# Replacements in a nanobody against the UPF0235 protein ENP65_06530

The surface that this nanobody covered on its target, the UPF0235 protein ENP65_06530 from a Dehalococcoidia bacterium, spanned the edge of a strand, parts of two helices and a loop near the end of the chain. All structures here were predictions, and every verdict on binding was computed from them rather than measured.

Target sequence: MGRLKVRVIPGAGRFEIAGWQGDTLRIRVAEPARAGRANAGLVRGLARTLGLPESAVAIRRGHAARIKLVEVTGLDDAELLRRLGGPEHG

Starting nanobody: QVQLVESGGGLVQPGGSLRLSCAASRSISGAIIAGWYRQAPGKERESVASHYQNGGTNYADSVKGRFTISRDNAKNTVYLQMNSLKPEDTAVYYCTTVYYNEPPPSWGQGTQVTVSS

Folding the sequences together gives this model.
């Protein structure tokens, strides 16, 4: 199980992985920041980027915050970071 | 699944430059992420540089200011321009891509870069 810190920018024109800032991956989602819409968009977009089912991606912490901790089943930390273009930071 | 072929490695003196190429078997314009990784003997493979579809980039701290990743969508090629090379840059360099709804490709054979006087 891999863990990933993300900063979500809601209400964008489309789902987009915008790159790393430190240990945090910046992600734009099309959905607005209300009624769980941005969270659902984040989960769907990450799952599709990783080639995994949505059930493999879960928000663990920060459901109401811009910075969220996401868990990914089926990938370890190293493989998750490699697929997302992130070196081990620190 | 996309096939990726790395080239452009070689033996170079410290302070020298090399340009690595990664030829893709299909269009890279849709690749959400294109990246370069490296692995030195006895060490873990590490990310070197990443290029995102929006044009954003990310670099390992050890290569910032010296390496530049780019894409040429018309040629289906990802590049890594490596300047001011140091002995610690010696490694096999690999490229990879990420496409929406696809697993990433298997690692290829890579291209050897050796920086030695």
């Amino acid at each position: 199980m891999g863990r990933l810190k993300v900063r979500v920018i809601p209400g964008a024109g489309r789902f987009e992985i915008a790159g790393w800032q430190g240990d945090t991956l910046r992600i734009r989602v099309a959905e607005p920041a209300r009624a769980g819409r941005a969270n659902a968009g984040l989960v769907r977009g990450l799952a599709r980027t990783l080639g995994l089912p949505e059930s493999a991606v879960a928000i663990r912490r920060g459901h109401a915050a811009r910075i969220k901790l996401v868990e990914v089943t089926g990938l370890d930390d190293a493989e998750l970071l490699r697929r997302l273009g992130g070196p081990e930071h620190g | 699944q996309v096939q990726l072929v790395e080239s452009g490695g070689g033996l170079v003196q410290p302070g020298g430059s090399l340009r690595l190429s990664c030829a893709a078997s299909r269009s890279i314009s849709g690749a959400i992420i294109a990246g370069w990784y490296r692995q030195a003997p006895g060490k873990e493979r590490e990310s070197v540089a990443s290029h995102y579809q929006n044009g954003g980039t990310n670099y390992a701290d050890s290569v910032k200011g010296r390496f530049t990743i780019s894409r040429d969508n018309a040629k289906n090629t990802v590049y890594l321009q490596m300047n001011s090379l140091k002995p610690e840059d010696t490694a096999v360099y690999y490229c990879t891509t990420v496409y929406y709804n696809e697993p990433p490709p298997s690692w290829g054979q890579g291209t050897q870069v050796t920086v030695s006087s």

On the target, the strand ran from Glu16 to Trp20, just after Phe15. One helix presented Arg48 and Thr49, while the other ran through Arg82, Arg83 and Leu84 into the loop at Gly85. Residues are numbered sequentially along each chain, without an antibody scheme. Each mutant was compared with the working design, the best one up to that point, and replacements were always in the nanobody.

## Asn58 to Trp

Replacing Asn58 in CDR2 with Trp raised predicted affinity. The asparagine had rested against target Trp20 and hydrogen-bonded to the backbone of Gly85. Tryptophan gave up that bond but kept Trp20 and reached Gly86 and Pro87, plausibly because a broad ring suits aromatic and proline surfaces. Nearby, the nanobody's Ser50 and Tyr52 lost their bonds to target Gly85, while its Tyr37 gained one. This mutant became the working design.

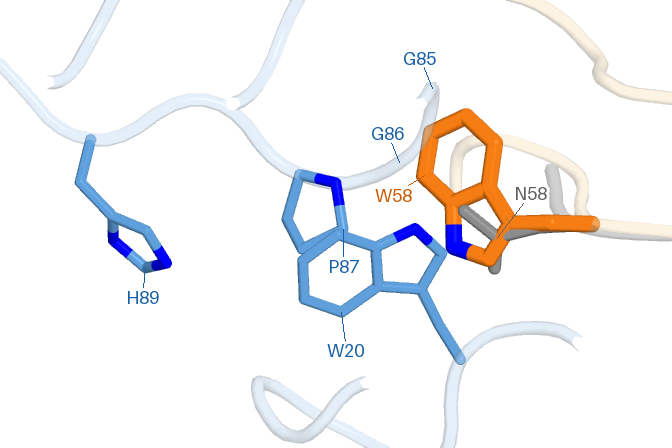
Asn58 to Trp, with the old side chain gray, the new one orange and target residues, including Trp20, Gly86 and Pro87, blue. Each close-up shows one of several predicted models, with close polar atoms joined by dashes; a bond that most other predictions lack is treated as absent in the text.

## Ile32 to Arg

With Arg in place of Ile32 in CDR1, predicted affinity fell sharply. The isoleucine had only grazed target Thr49, and the mutant could not be placed reliably. So light a contact explained little, although a long, charged side chain may have been hard to accommodate there.

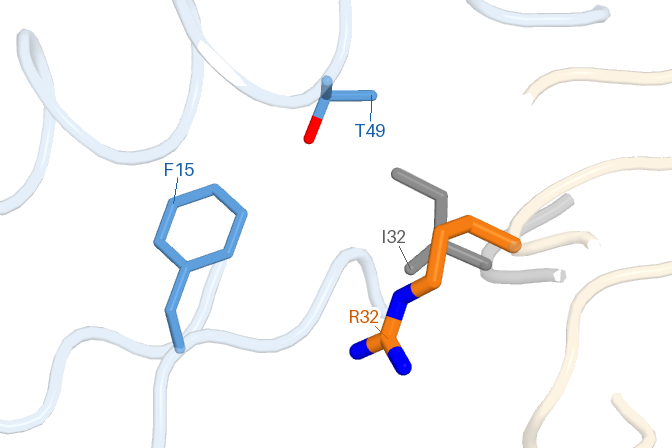
Ile32 to Arg, beside target Phe15 and Thr49.

## Pro104 to Tyr

Changing Pro104 in CDR3 to Tyr caused a large fall in predicted affinity. Proline had lain against target Arg83, and no dependable complex emerged without it. Because proline restricts the backbone, the replacement may have loosened the loop as well as adding bulk.

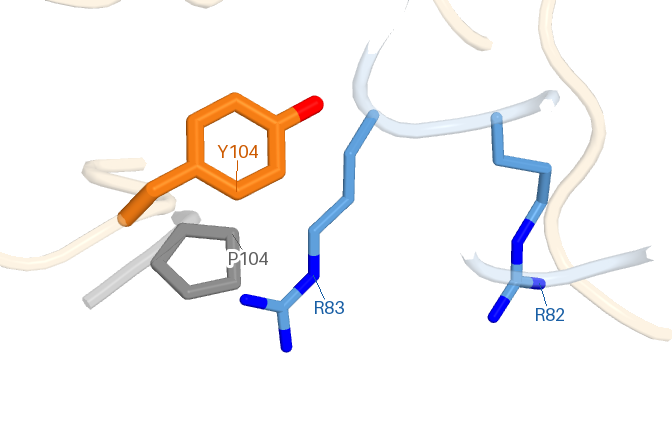
Pro104 to Tyr, near target Arg82 and Arg83.

## Asn54 to Val

Predicted affinity dropped steeply when Asn54 in CDR2 became Val. The asparagine had touched Glu16 on the target strand; the mutant's position was uncertain. Valine branches close to the backbone and tolerates tight turns poorly, which could have distorted this loop.

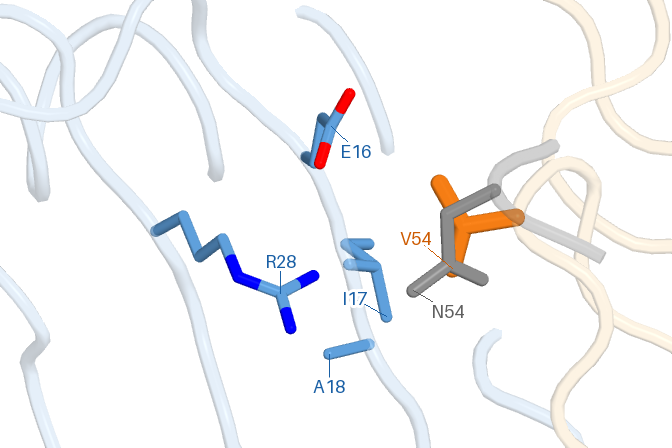
Asn54 to Val, alongside target Glu16, Ile17, Ala18 and Arg28.

## Tyr52 to Met

Met at position 52 of CDR2 lowered predicted affinity greatly. Tyr52 had covered target Ile17 and Gly19 while hydrogen-bonding to Trp20 and the Leu84 backbone, linking the strand to a helix. The mutant had no convincing binding mode, probably because methionine supplies neither a flat ring nor a hydroxyl.

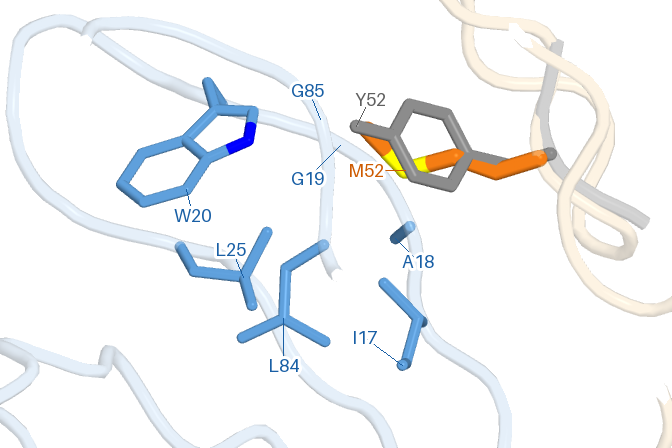
Tyr52 to Met, laid onto the earlier pose, with target Ile17, Gly19, Trp20 and Leu84.

## Asn101 to Tyr

The replacement of Asn101 in CDR3 by Tyr sent predicted affinity far down. Like asparagine, tyrosine lay against target Arg48 and shared a backbone hydrogen bond with it, and it even added another bond. Elsewhere, nanobody Val98 left target Thr49, and the bond to target Gly85 passed from Tyr37 to Ser50, with Trp58 also touching that glycine. The ring may have shifted the nanobody, but the contacts did not explain so large a fall.

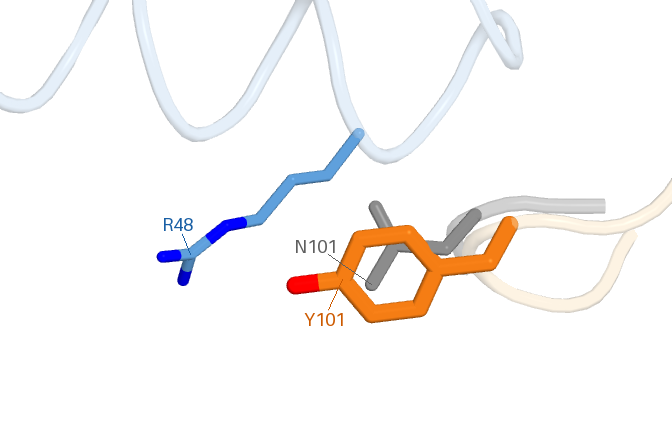
Asn101 to Tyr, next to target Arg48.

## Tyr52 to His and Tyr99 to Thr

Together, Tyr52 to His and Tyr99 to Thr in CDR3 produced a steep fall in predicted affinity. No trustworthy pose remained. Tyr99 had merely brushed target Arg48 and Thr49, whereas Tyr52 had bridged Trp20 and Leu84. Histidine may have been too short for that bridge, although the pair could not be separated.

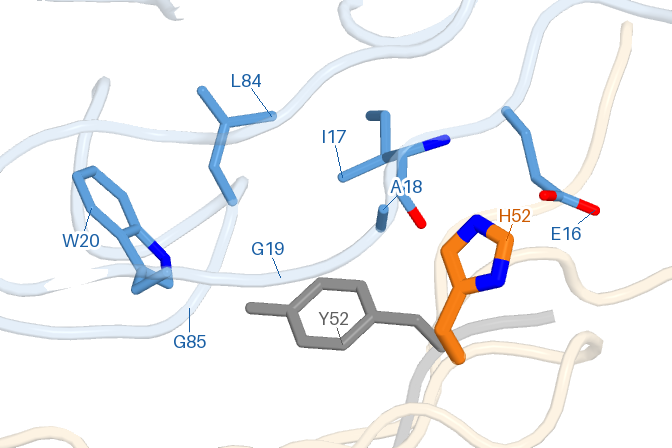
Tyr52 to His, laid onto the earlier pose, with target Ile17, Gly19, Trp20 and Leu84.

## Tyr100 to Trp and Asn101 to Arg

Predicted affinity fell heavily for the CDR3 mutant combining Tyr100 to Trp with Asn101 to Arg. Tyr100 had nestled against target Phe15, Arg48 and Thr49, with Asn101 also on Arg48. The new complex was too uncertain to interpret. Extra bulk, repulsion between the arginines, or both could have been responsible.

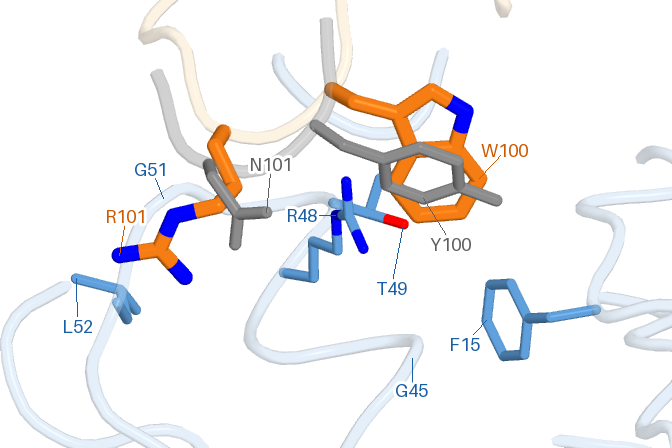
Tyr100 to Trp and Asn101 to Arg, with target Phe15, Gly45, Arg48 and Thr49.

## Asn101 to Thr

When Thr replaced Asn101, predicted affinity fell. The backbone hydrogen bond to target Arg48 survived, but the residue no longer lay against that arginine. Threonine's short, branched shape apparently fitted this spot less well.

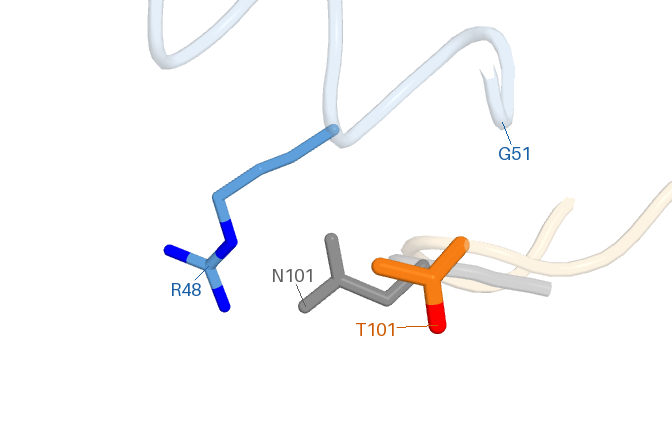
Asn101 to Thr, near target Arg48 and Gly51.

## Trp58 to Glu

Exchanging Trp58 for Glu brought predicted affinity down sharply. The ring had spread over target Trp20, Gly86 and Pro87, and the mutant found no reliable placement. Both neutral residues tried here had been accommodated, suggesting that a negative charge was costly against this largely nonpolar patch.

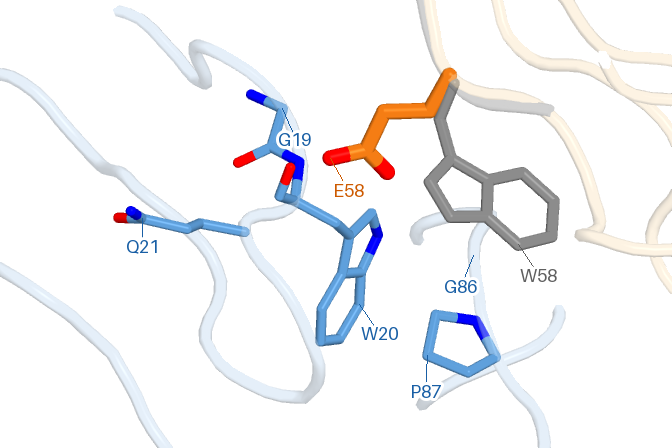
Trp58 to Glu, laid onto the earlier pose, with target Trp20, Gly86 and Pro87.

## Ile32 to Thr and Ser50 to Pro

Pairing Ile32 to Thr with Ser50 to Pro, at the start of CDR2, greatly reduced predicted affinity. The original residues had made only glancing contacts, Ile32 with target Thr49 and Ser50 with Gly85 and Gly86, yet the mutant could not be positioned with confidence. Proline may have disrupted the nanobody strand supporting CDR2, but neither replacement was tested alone.

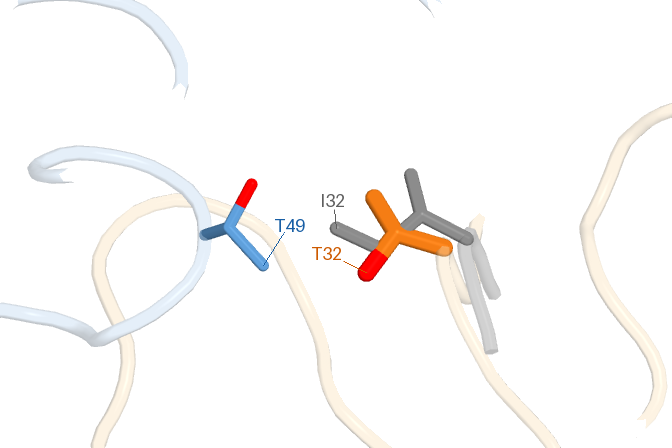
Ile32 to Thr, laid onto the earlier pose, beside target Thr49.

## Tyr52 to Phe

Substituting Phe for Tyr52 led to a large fall in predicted affinity. The pose became unreliable even though only a hydroxyl had been removed. A ring to cover target Ile17 and Gly19 was evidently insufficient, which pointed to the hydrogen bonds with Trp20 and the Leu84 backbone as the likely anchor.

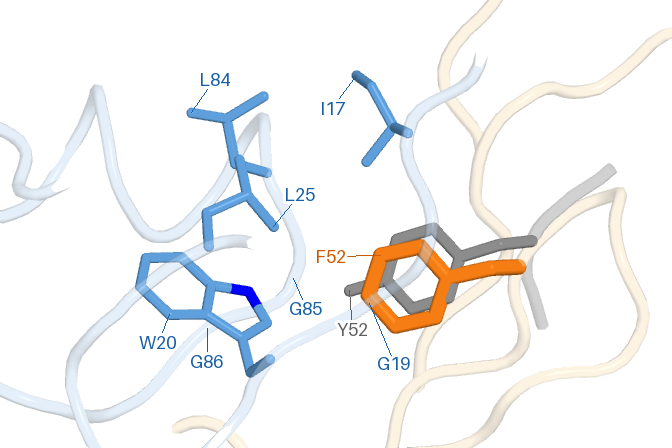
Tyr52 to Phe, among target Ile17, Gly19, Trp20, Leu84 and Gly85.

## Asn54 to Gly and Asn101 to Asp

With Asn54 changed to Gly and Asn101 to Asp, predicted affinity rose. Asp101 preserved asparagine's contacts with target Arg48 and added a salt bridge, offering a similar shape with a complementary charge. Gly54 only skimmed target Glu16, Ile17 and Arg28, but may have eased the CDR2 turn. Nanobody Ser50 and Tyr52 regained bonds to the target Gly85 backbone as Tyr37 lost its own. The credit could not be divided, and both replacements entered the working design.

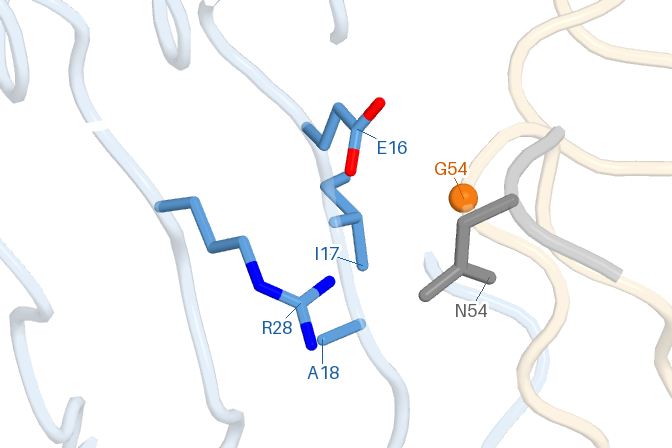
Asn54 to Gly, alongside target Glu16, Ile17, Ala18 and Arg28.

## Tyr100 to Trp

On its own, Tyr100 to Trp lowered predicted affinity. The larger ring kept target Phe15 and Arg48 and reached Arg44 and Gly45, but left Thr49. Nanobody Ile33 gained target Ile17, while Asp101 lost both its packing and its salt bridge with Arg48. The wider reach seemed to come at the neighboring residue's expense.

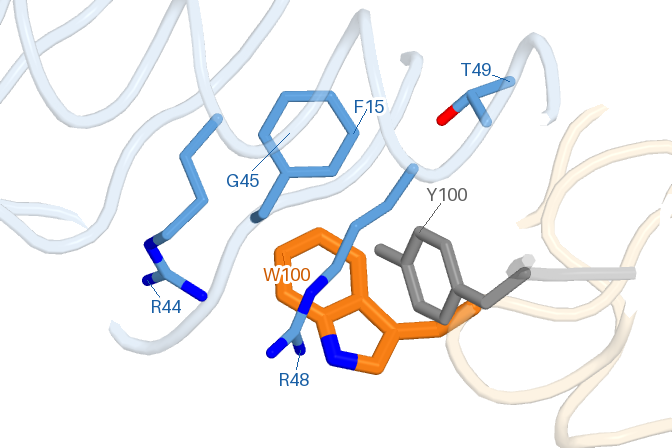
Tyr100 to Trp, with target Phe15, Arg44, Gly45, Arg48 and Thr49.

## Ile33 to Leu and Tyr100 to Glu

A large fall in predicted affinity followed Ile33 to Leu in CDR1 combined with Tyr100 to Glu. Leu33 retained target Leu84 and added Gly85. Glu100, however, touched only Arg48, abandoning Phe15 and Thr49, and the salt bridge from nanobody Asp101 disappeared. Losing the ring was the likelier cause, though it was not isolated.

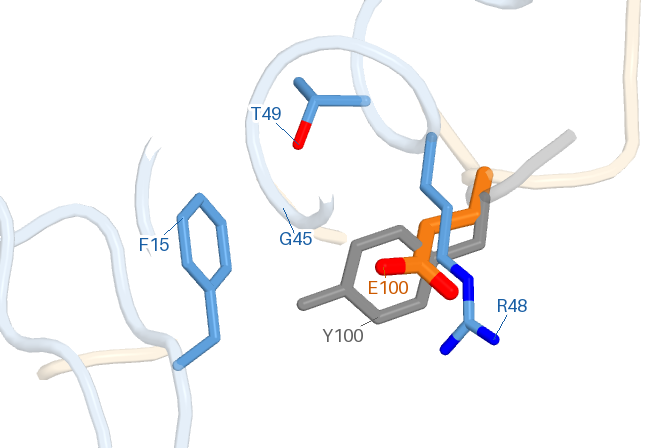
Tyr100 to Glu, with target Phe15, Gly45, Arg48 and Thr49.

## Ile28 to Val

Trimming Ile28 in CDR1 to Val raised predicted affinity. Neither side chain made steady contact with the target, so any effect was presumably indirect, through the shape of the loop. Nanobody Ile32, Ile33 and Gln53 gained contacts with target Phe15, Ile17 and Arg14, respectively, while Ser50 let go of Gly85 and Asp101 stopped packing against Arg48. Val28 was carried into the working design.

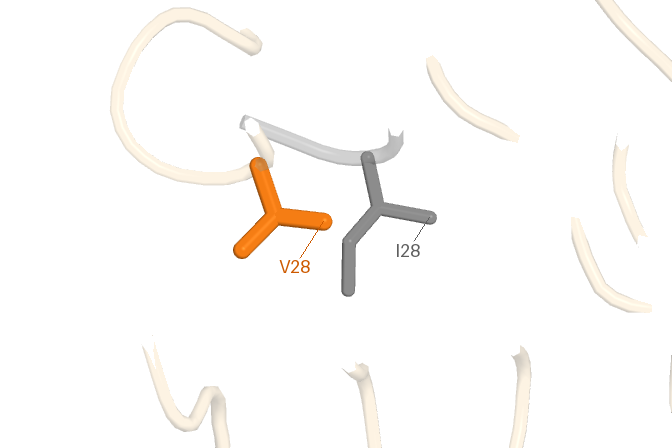
Ile28 to Val, with no target residue close enough to be drawn.

## Trp58 to Asn

Returning Trp58 to Asn left predicted affinity essentially unchanged. Asparagine kept target Trp20 and traded the ring's packing on Gly85, Gly86 and Pro87 for a hydrogen bond to the Gly85 backbone, while nanobody Tyr52 gained packing on target Leu84. Tryptophan's earlier advantage therefore seemed to depend on the rest of the design. The working design kept Trp58.

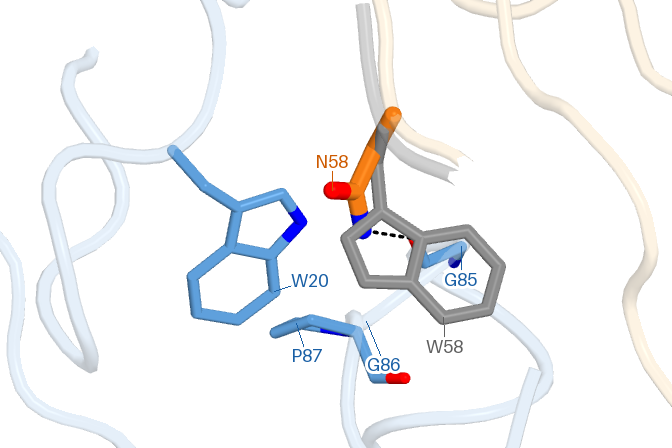
Trp58 to Asn, with target Trp20, Gly85, Gly86 and Pro87.

## Tyr52 to Phe and Tyr100 to Thr

Predicted affinity plunged when Tyr52 to Phe was joined by Tyr100 to Thr. Tyr52 had been bonding to target Trp20 and the backbones of Leu84 and Gly85, and Tyr100 had covered Phe15, Gly45 and Arg48. No credible pose survived. Phe52 alone had been damaging in an earlier background, so threonine's share remained unknown.

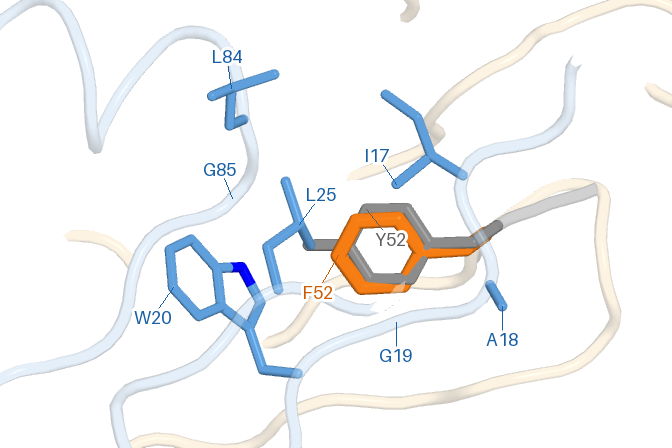
Tyr52 to Phe, among target Ile17, Gly19, Trp20, Leu84 and Gly85.

## What this target wants from a binder

The best design carried Ile28 to Val, Asn54 to Gly, Asn58 to Trp and Asn101 to Asp. Its interface was modelled with confidence, and its predicted affinity had risen far above that of the start.

Final nanobody: QVQLVESGGGLVQPGGSLRLSCAASRSVSGAIIAGWYRQAPGKERESVASHYQGGGTWYADSVKGRFTISRDNAKNTVYLQMNSLKPEDTAVYYCTTVYYDEPPPSWGQGTQVTVSS

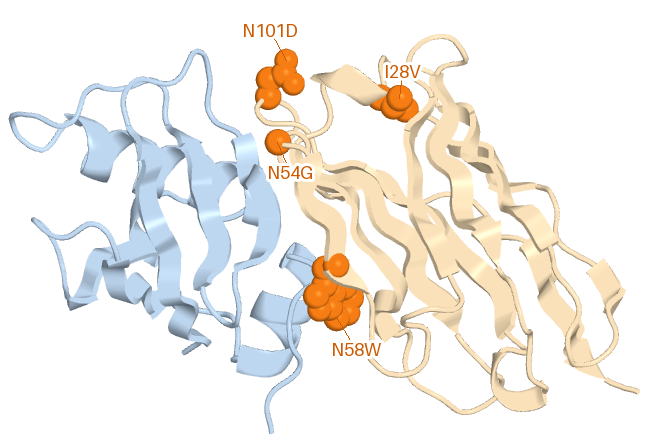
The final complex, with the target pale blue, the nanobody pale orange and side chains that differ from the start as orange spheres.

Above all, the predictions favored tyrosine at nanobody position 52, with its ring on the target strand and its hydroxyl available to Trp20 and the backbone around Leu84 and Gly85. They also favored tyrosine at 100, against target Phe15 and Arg48, and proline at 104. Nonpolar Ile32, Ile33 and Val98 covered target Phe15, Ile17, Thr49 and Leu84 between them, while framework Tyr37 and Arg45 held target Arg82.

In CDR2, the backbones of Gly54 and Gly56 bonded to target Ile17 and Ala18, and position 58 accepted neutral Trp or Asn against target Trp20. The smaller Val was preferred at 28, away from the interface. Asp suited position 101 near target Arg48, although it arrived together with Gly54 and its salt bridge was not a prominent feature of the final model.

The predictions argued against removing the hydroxyl at 52, introducing charge as Arg32 or Glu58, placing branched residues such as Val54 or Thr101 in these loops, and adding bulk at 100, 101 or 104.